Biochemist: What is the target, and where does the binder sit?

Structural biologist: It is a mammalian Tenascin-X-like protein, possibly just part of it. The site is a face of beta strands and neighbouring loops, mixing hydrophobic and charged side chains. All structures and binding effects here are computed, not measured.

Biochemist: The target sequence is: RVGPVSTVGVTAPKEEPPASPPLKPQLGELTVTDATHDSLSLFWNVPEGQFDHFLVQYKNGDGQPKAVRVPGHQDGVTISGLEPDHKYKMNLYGFHSGQRVGPVSTVGLTASEKDQEMTPAPTDLPTTAPKPPVKPHLGELAVTDATPESL

Our helical, 73-residue starting minibinder is: MSAEDFQDALFKAIEEFAAENGDKPFDEAIDELMEKTQALLNQLLAEVGDEAYEEVFEKFLDKLMEYAAKKKS

Co-folded model of the target and the binder:
């Protein structure tokens, strides 16, 4: 009997627990926080990770694609030079270590030239103050010693 | 032109740019490349519409990131 017994054992390291490289930063919601007749202000969340920079892509009033680069430590930007009373789709991309995340999209509407002063009143929440935790009627004594979630 | 034809043209533009400007930082490269490809991007959007435009634009960004990574070798 002749066995091929010269076993140069190549013990492949088949169970290296790799260090856990967290590589998937995430982009959250993209929202419009302010609008004038010629600009839209955008805000976004980064719920996980960090980005080196962002790119906001949109189409200008002539329909031409445009892009604005934003530093990765910022979470918002104002896009200017827009047409009044016009809808703009905004696409946000994030970049980390050569990888692209996104797009995340929203639509903003610029104000009319005649109505721009109506925008500055952040008074749109006058009556719906969500103060309802305030229904602590005397329904139960549970209201006497407000659990730790009050105040 | 089809969406694939535009993608090929954009990728060729990146390759030519890289051959001429191999040491540029990413931030400078992306701005200059967007300027050089603006006419192609305008045509792409006009001819293939929003959905196909966005798909091709995303592939263009992915290719650009490849270029940026290669300049370190």
């Amino acid at each position: 009997r002749v066995g091929p017994v010269s076993t140069v054992g190549v013990t492949a390291p088949k169970e290296e627990p790799p260090a856990s490289p967290p590589l998937k930063p995430q982009l959250g919601e993209l929202t419009v926080t302010d609008a004038t007749h010629d600009s839209l202000s955008l805000f976004w969340n980064v719920p996980e990770g960090q980005f080196d920079h962002f790119l906001v892509q949109y189409k200008n009033g002539d329909g031409q694609p445009k892009a604005v680069r934003v530093p990765g430590h910022q979470d918002g930007v104002t896009i200017s030079g827009l047409e009044p009373d016009h809808k703009y789709k905004m696409n946000l991309y994030g970049f980390h270590s050569g990888q692209r995340v996104g797009p995340v999209s929203t639509v903003g509407l610029t104000a009319s030239e005649k109505d721009q002063e109506m925008t500055p009143a952040p008074t749109d929440l006058p009556t719906t103050a969500p103060k309802p935790p305030v229904k602590p009627h005397l329904g139960e004594l549970a209201v006497t010693d407000a659990t730790p979630e009050s105040l | 032109m089809s969406a694939e034809d535009f993608q090929d043209a954009l990728f060729k533009a990146i390759e030519e740019f890289a051959a001429e400007n191999g040491d540029k930082p990413f931030d400078e490269a992306i701005d200059e490349l967007m300027e050089k490809t603006q006419a192609l991007l305008n045509q792409l959007l006009a001819e293939v519409g929003d959905e196909a435009y966005e798909e091709v634009f995303e592939k263009f960004l992915d290719k650009l990131m490849e270029y940026a990574a290669k300049k370190k070798s």

Substitutions are always in the binder. The first mutant is F26L+D27E+E58R. Phe26 rests on the target's His53, Asp27 on its Arg69, and Glu58 on its Tyr93, Arg100 and Pro103. Should I expect a boost in binding?

Structural biologist: No, expect a steep decline, with no reliable pose. Arginine at 58 may repel the target's Arg100, though any of the substitutions could contribute.

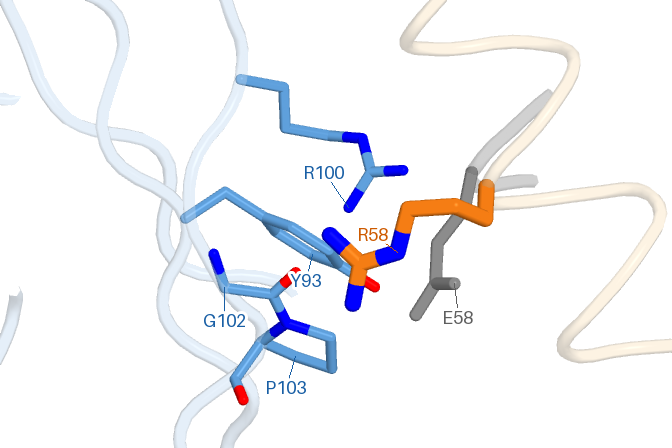
E58R laid onto the earlier pose near target Tyr93, Arg100 and Pro103, with the old side chain gray, the new orange and target residues blue. Throughout, dashed lines are the polar contacts of just the one model drawn; only those that persist from model to model count as bonds in the text.

Biochemist: Met34, in helix 2, only grazes the target's Ala67. Is M34P predicted to bind more strongly?

Structural biologist: No, it appears to bind more weakly. Pro34 makes no steady contact. Binder Tyr53 gains a hydrogen bond to target Gln57, but Phe26, Gln38 and Asn42 lose their target partners. Proline lacks the backbone NH a helix needs, so it probably distorts helix 2.

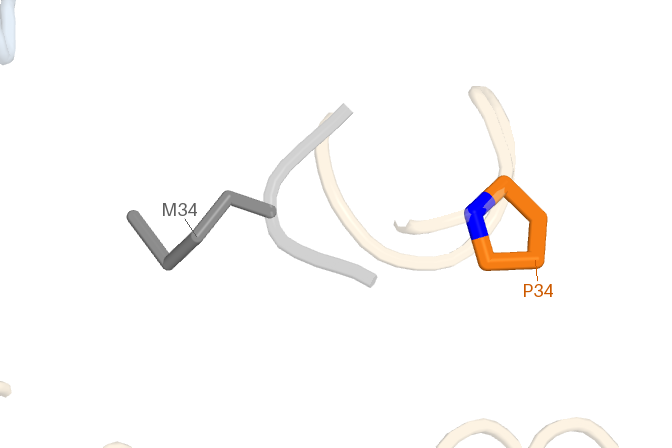
M34P, with the old binder laid onto the new pose and no target residue close enough to draw.

Biochemist: Asn42 touches the target's Gln64 and Leu45 its Lys59, while Glu54 forms a salt bridge with its Lys89 and a hydrogen bond with its Asn91. Does N42P+L45V+E54V cost us binding?

Structural biologist: Yes, a large loss is predicted, and the placement is uncertain. Another helical proline and the loss of an acid beside Lys89 are both suspects.

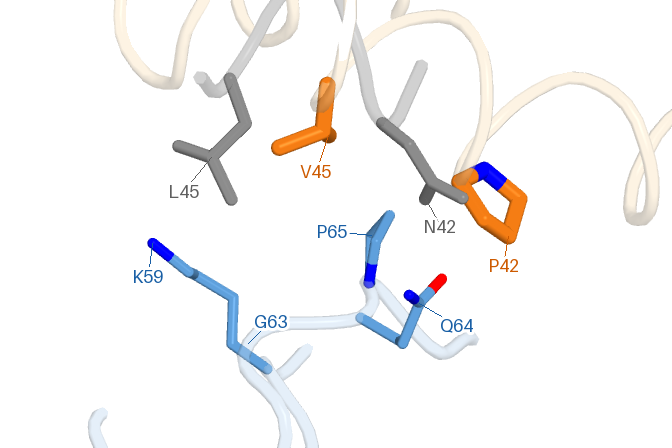
L45V and N42P near target Lys59, Gln64 and Pro65.

Biochemist: Gln38 hydrogen-bonds to the backbone of target Pro65, Asn42 meets Gln64, and Asp62 pairs with target Arg100. Should I expect Q38E+N42V+D62E to help?

Structural biologist: No, expect a sharp drop and no dependable pose. Glutamate cannot normally donate a hydrogen bond as glutamine does, which may be part of the reason.

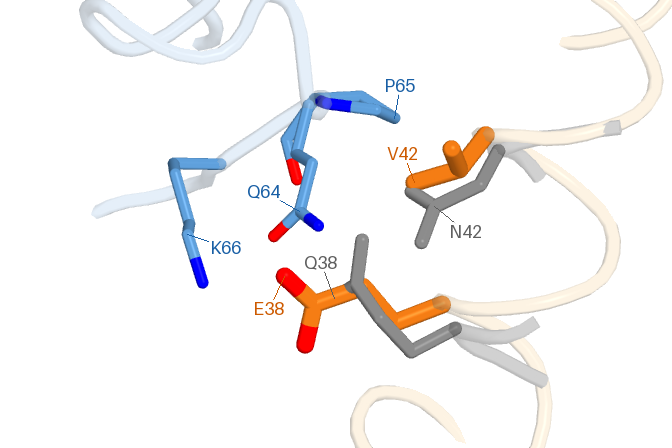
Q38E and N42V laid onto the earlier pose beside target Gln64, Pro65 and Lys66.

Biochemist: Is D27F+L45F+E58D predicted to bind more strongly? The old residues touch target Arg69, Lys59 and the Tyr93 patch, respectively.

Structural biologist: No, it appears weaker. Phe27 adds target His53 and Phe45 adds Gly63. Asp58 leaves Pro103 but hydrogen-bonds to Tyr93 and Arg100, with a salt bridge to the latter. These contacts don't explain the decline.

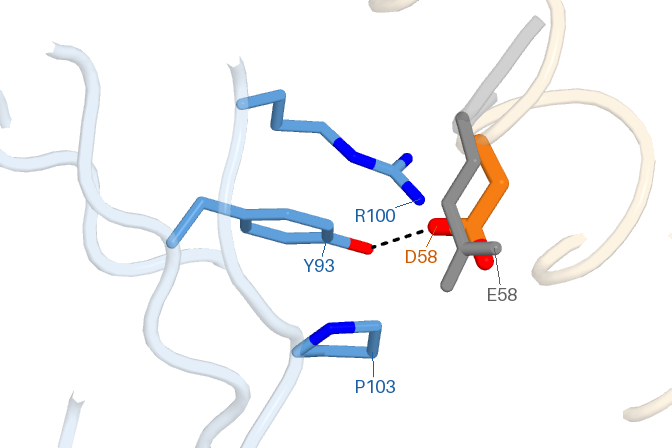
E58D with target Tyr93, Arg100 and Pro103.

Biochemist: Does D27Q+Y53S+D62H cost us anything? Asp27 and Asp62 face the target's arginines, and Tyr53 covers its Pro65.

Structural biologist: Yes, much of the predicted binding is lost, along with any clear pose. Removing the ring from Pro65 or the charge from beside Arg100 could account for it.

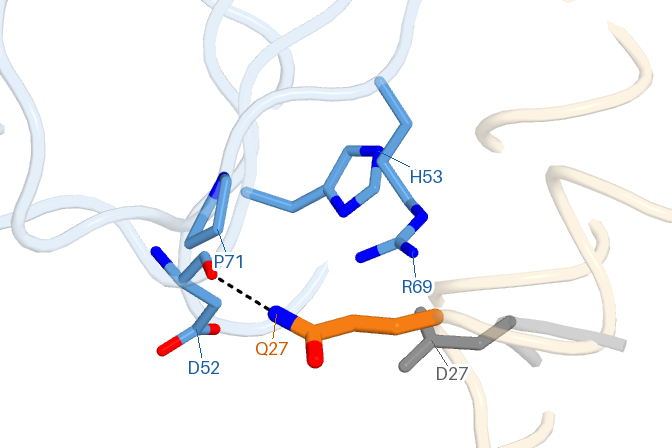
D27Q near target His53 and Arg69.

Biochemist: Met65 lies against target Phe95 and Gly98, Leu45 against Lys59, and Glu58 against the Tyr93 patch. Should I expect a boost from L45Q+E58Q+M65E?

Structural biologist: No, expect a major decline, with no convincing placement. Two greasy side chains turn polar, and a charge against Phe95 may be especially costly.

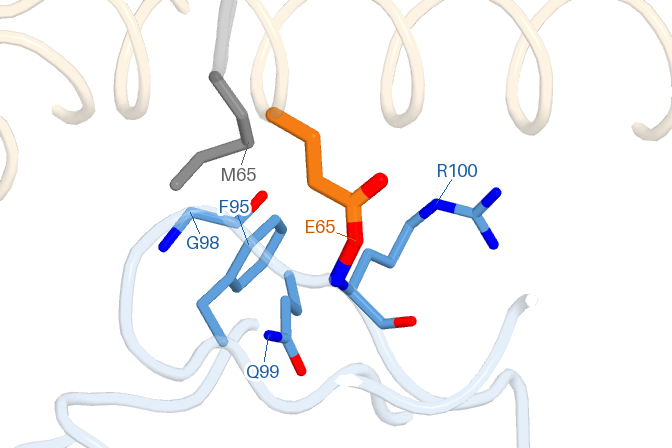
M65E near target Phe95, Gly98 and Arg100.

Biochemist: F26L+L45Y+E58Q alters the residues on target His53, Lys59 and the Tyr93 patch. Is it predicted to bind more strongly?

Structural biologist: No, it appears far weaker, and its pose is unresolved. F26L and E58Q have each appeared in another poor mutant, but neither has been isolated.

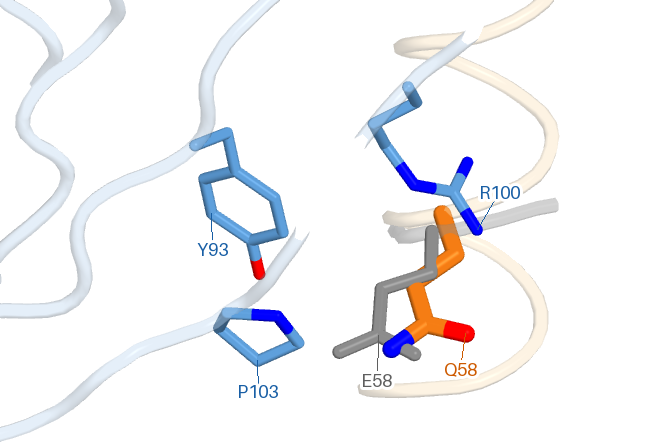
E58Q with target Tyr93, Arg100 and Pro103.

Biochemist: Asp50 brushes target Lys59, Phe57 sits on target Leu55, Gln57 and Tyr93, and Glu58 also meets Tyr93. Does D50W+F57I+E58Y cost us binding?

Structural biologist: Yes, the predicted loss is severe, with no trustworthy pose. Isoleucine may not cover the strands as the flat ring does, and the new aromatics could crowd the interface.

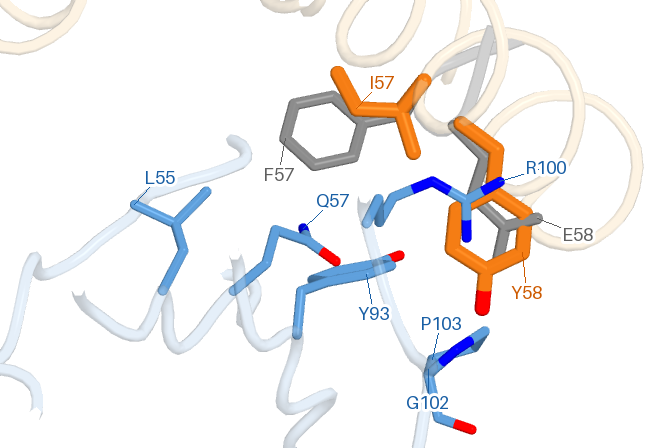
E58Y and F57I laid onto the earlier pose over target Leu55, Gln57, Tyr93 and Arg100.

Biochemist: Tyr53, in helix 3, rests on target Pro65. Should I expect Y53F to boost binding?

Structural biologist: Yes, a boost is likely, and this becomes the working design. Phe53 stays on Pro65, and binder Met34 now packs against target Ala67. The hydroxyl had no hydrogen bond to the target, so removing it may spare the cost of burying a polar group.

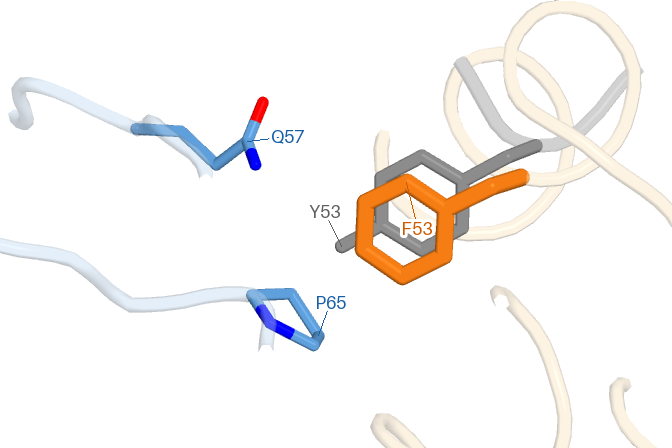
Y53F beside target Gln57 and Pro65.

Biochemist: In that design, Ile30 touches target Leu55, Leu45 touches Lys59 and Pro65, and Glu54 engages Lys89 and Asn91. Is I30L+L45Y+E54D predicted to bind more strongly?

Structural biologist: Yes, it appears stronger, so all three carry forward. Leu30 keeps Leu55, and Tyr45 extends to Gly63. Asp54 keeps its partners and adds a salt bridge to Lys59 and a hydrogen bond to Gln57. Binder Asp27 and Asp50 gain salt bridges to Arg69 and Lys89, and Leu41 meets Pro65. Better charge pairing and wider coverage plausibly share the credit. L45Y was also in a poor mutant, so context seems to matter.

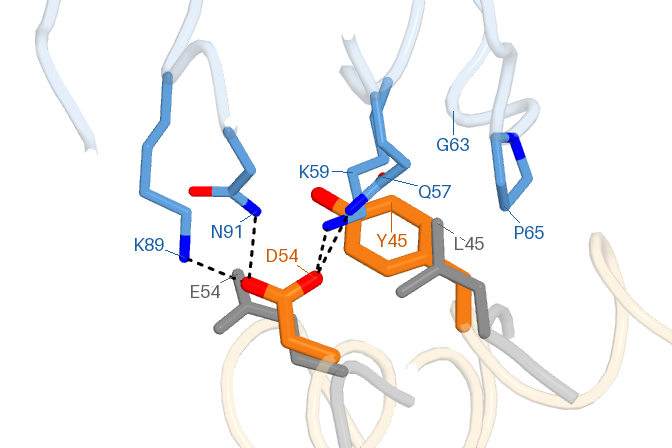
E54D and L45Y among target Gln57, Lys59, Gly63, Pro65, Lys89 and Asn91.

Biochemist: Asp27 now pairs with target Arg69, Glu58 hydrogen-bonds to Tyr93 within its patch, and Ala69 has no steady contact. Does D27A+E58V+A69K cost us anything?

Structural biologist: No, it gains predicted binding and becomes the working design. Ala27 still touches Arg69, Val58 packs on Tyr93 and Arg100, and binder Lys69 reaches target Gly98. The gain comes despite losing the salt bridge at 27 and the hydrogen bonds from 58 to Tyr93 and 54 to Gln57. Compact, nonpolar valine may suit the tyrosine ring, but its share is unknown.

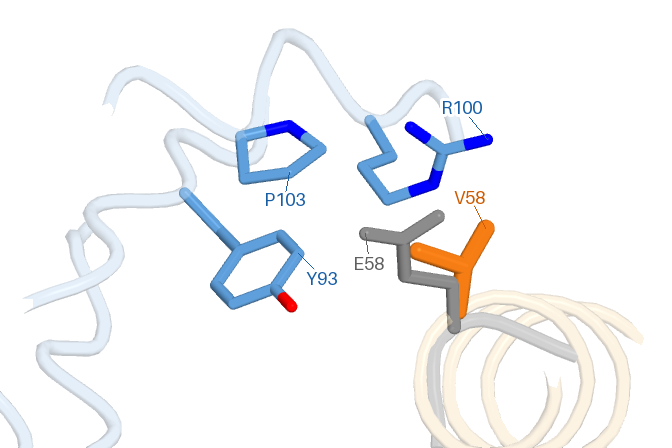
E58V against target Tyr93, Arg100 and Pro103.

Biochemist: Asn42 still lies against target Gln64. Should I expect a boost from N42T?

Structural biologist: No, expect no real change. Thr42 makes the same contact, so either small polar residue seems adequate. We keep Asn42.

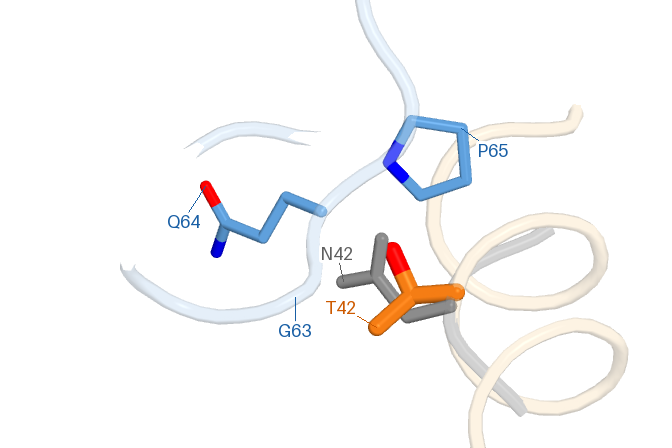
N42T near target Gly63, Gln64 and Pro65.

Biochemist: Ile14, in helix 1, makes no steady target contact. Phe26 meets target His53 and Phe95, and Met34 skims Pro65 through Ala67. Is I14V+F26L+M34L predicted to bind more strongly?

Structural biologist: No, it appears weaker. Val14 stays off the target and Leu34 finds Leu55, but Leu26 loses Phe95 and hardly reaches His53. Binder Leu41 and Met65 also slip off Pro65 and Arg100. Losing the ring at 26 is a plausible cause, since every F26L mutant fares poorly, though always with other substitutions.

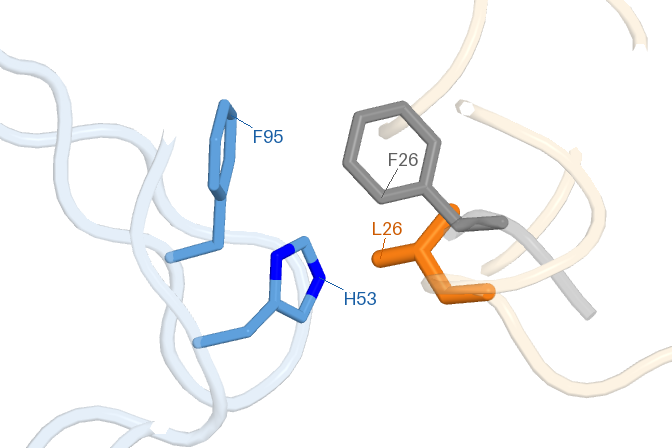
F26L beside target His53 and Phe95.

Biochemist: Ala27 touches target Arg69, Tyr45 spans Lys59, Gly63 and Pro65, and Phe57 covers Leu55, Gln57 and Tyr93. Does A27G+Y45L+F57H cost us binding?

Structural biologist: Yes, a heavy loss is predicted, with no credible pose. Glycine may loosen helix 2, leucine covers less than tyrosine, and histidine makes a central contact more polar.

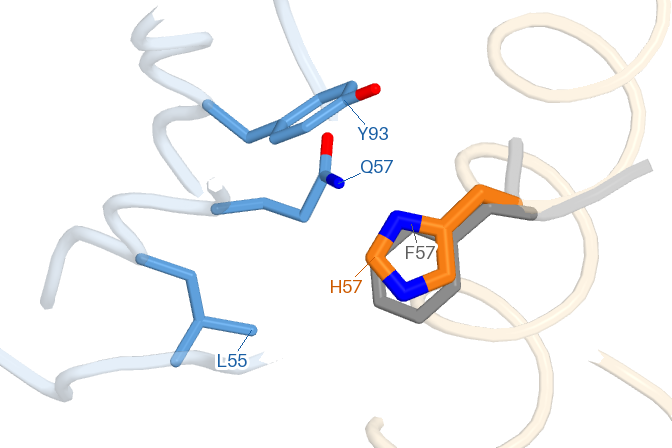
F57H over target Leu55, Gln57 and Tyr93.

Biochemist: Val58 sits on target Tyr93 and Arg100. Should I expect V58P to boost binding?

Structural biologist: No, expect a large decline. Pro58 keeps Arg100 but loses Tyr93, and it probably disrupts helix 3.

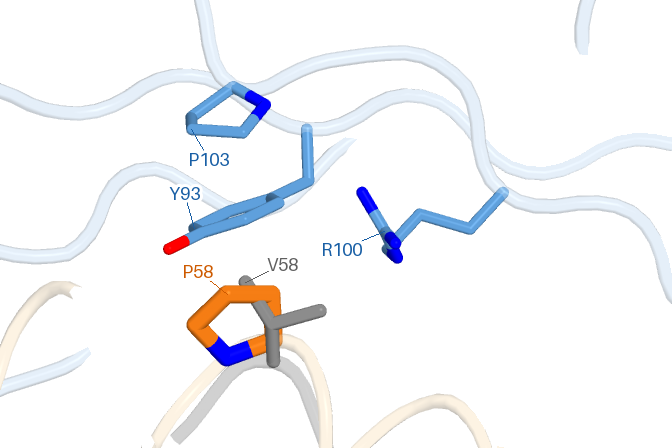
V58P near target Tyr93, Arg100 and Pro103.

Biochemist: Which design comes out best?

Structural biologist: The working design, carrying D27A+I30L+L45Y+Y53F+E54D+E58V+A69K. It is predicted to bind far better than the start, with a confidently modelled interface.

Its sequence is: MSAEDFQDALFKAIEEFAAENGDKPFAEALDELMEKTQALLNQLYAEVGDEAFDEVFVKFLDKLMEYAKKKKS

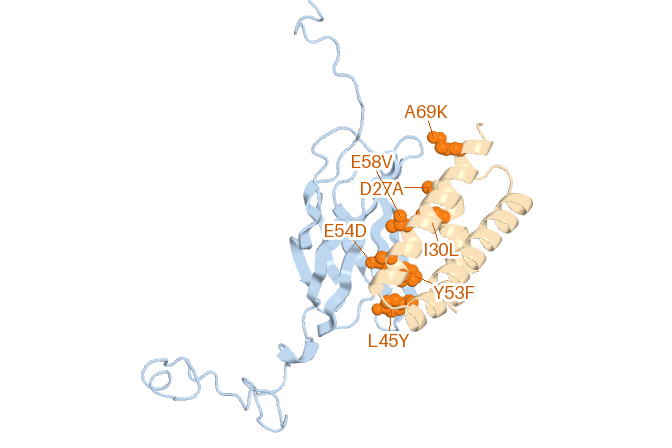
The final complex, with the target pale blue, the binder pale orange and side chains that differ from the start as orange spheres.

Biochemist: What does this target want from a binder?

Structural biologist: The predictions favor a nonpolar centre, with binder Leu30, Phe57, Val58, Leu61 and Met65 covering the target's Leu55, Tyr93 and Phe95. They favor aromatic rings at 26, against target His53 and Phe95, and at 45 and 53, around target Pro65. Phenylalanine over tyrosine at 53 is the only gain traced to a single substitution.

Around that centre, acids meet the target's positive charges: Asp50 and Asp54 with Lys59 and Lys89, Asp31 with Arg69, and Asp62 with Arg100. Binder Gln38 supplies a hydrogen bond to the target's backbone, while 27 and 58 need no acid and 42 accepts asparagine or threonine.

The predictions argue against proline within either contacting helix. Less firmly, because those substitutions come in groups, they argue against replacing the phenylalanines at 26 and 57 or putting a charge at binder position 65.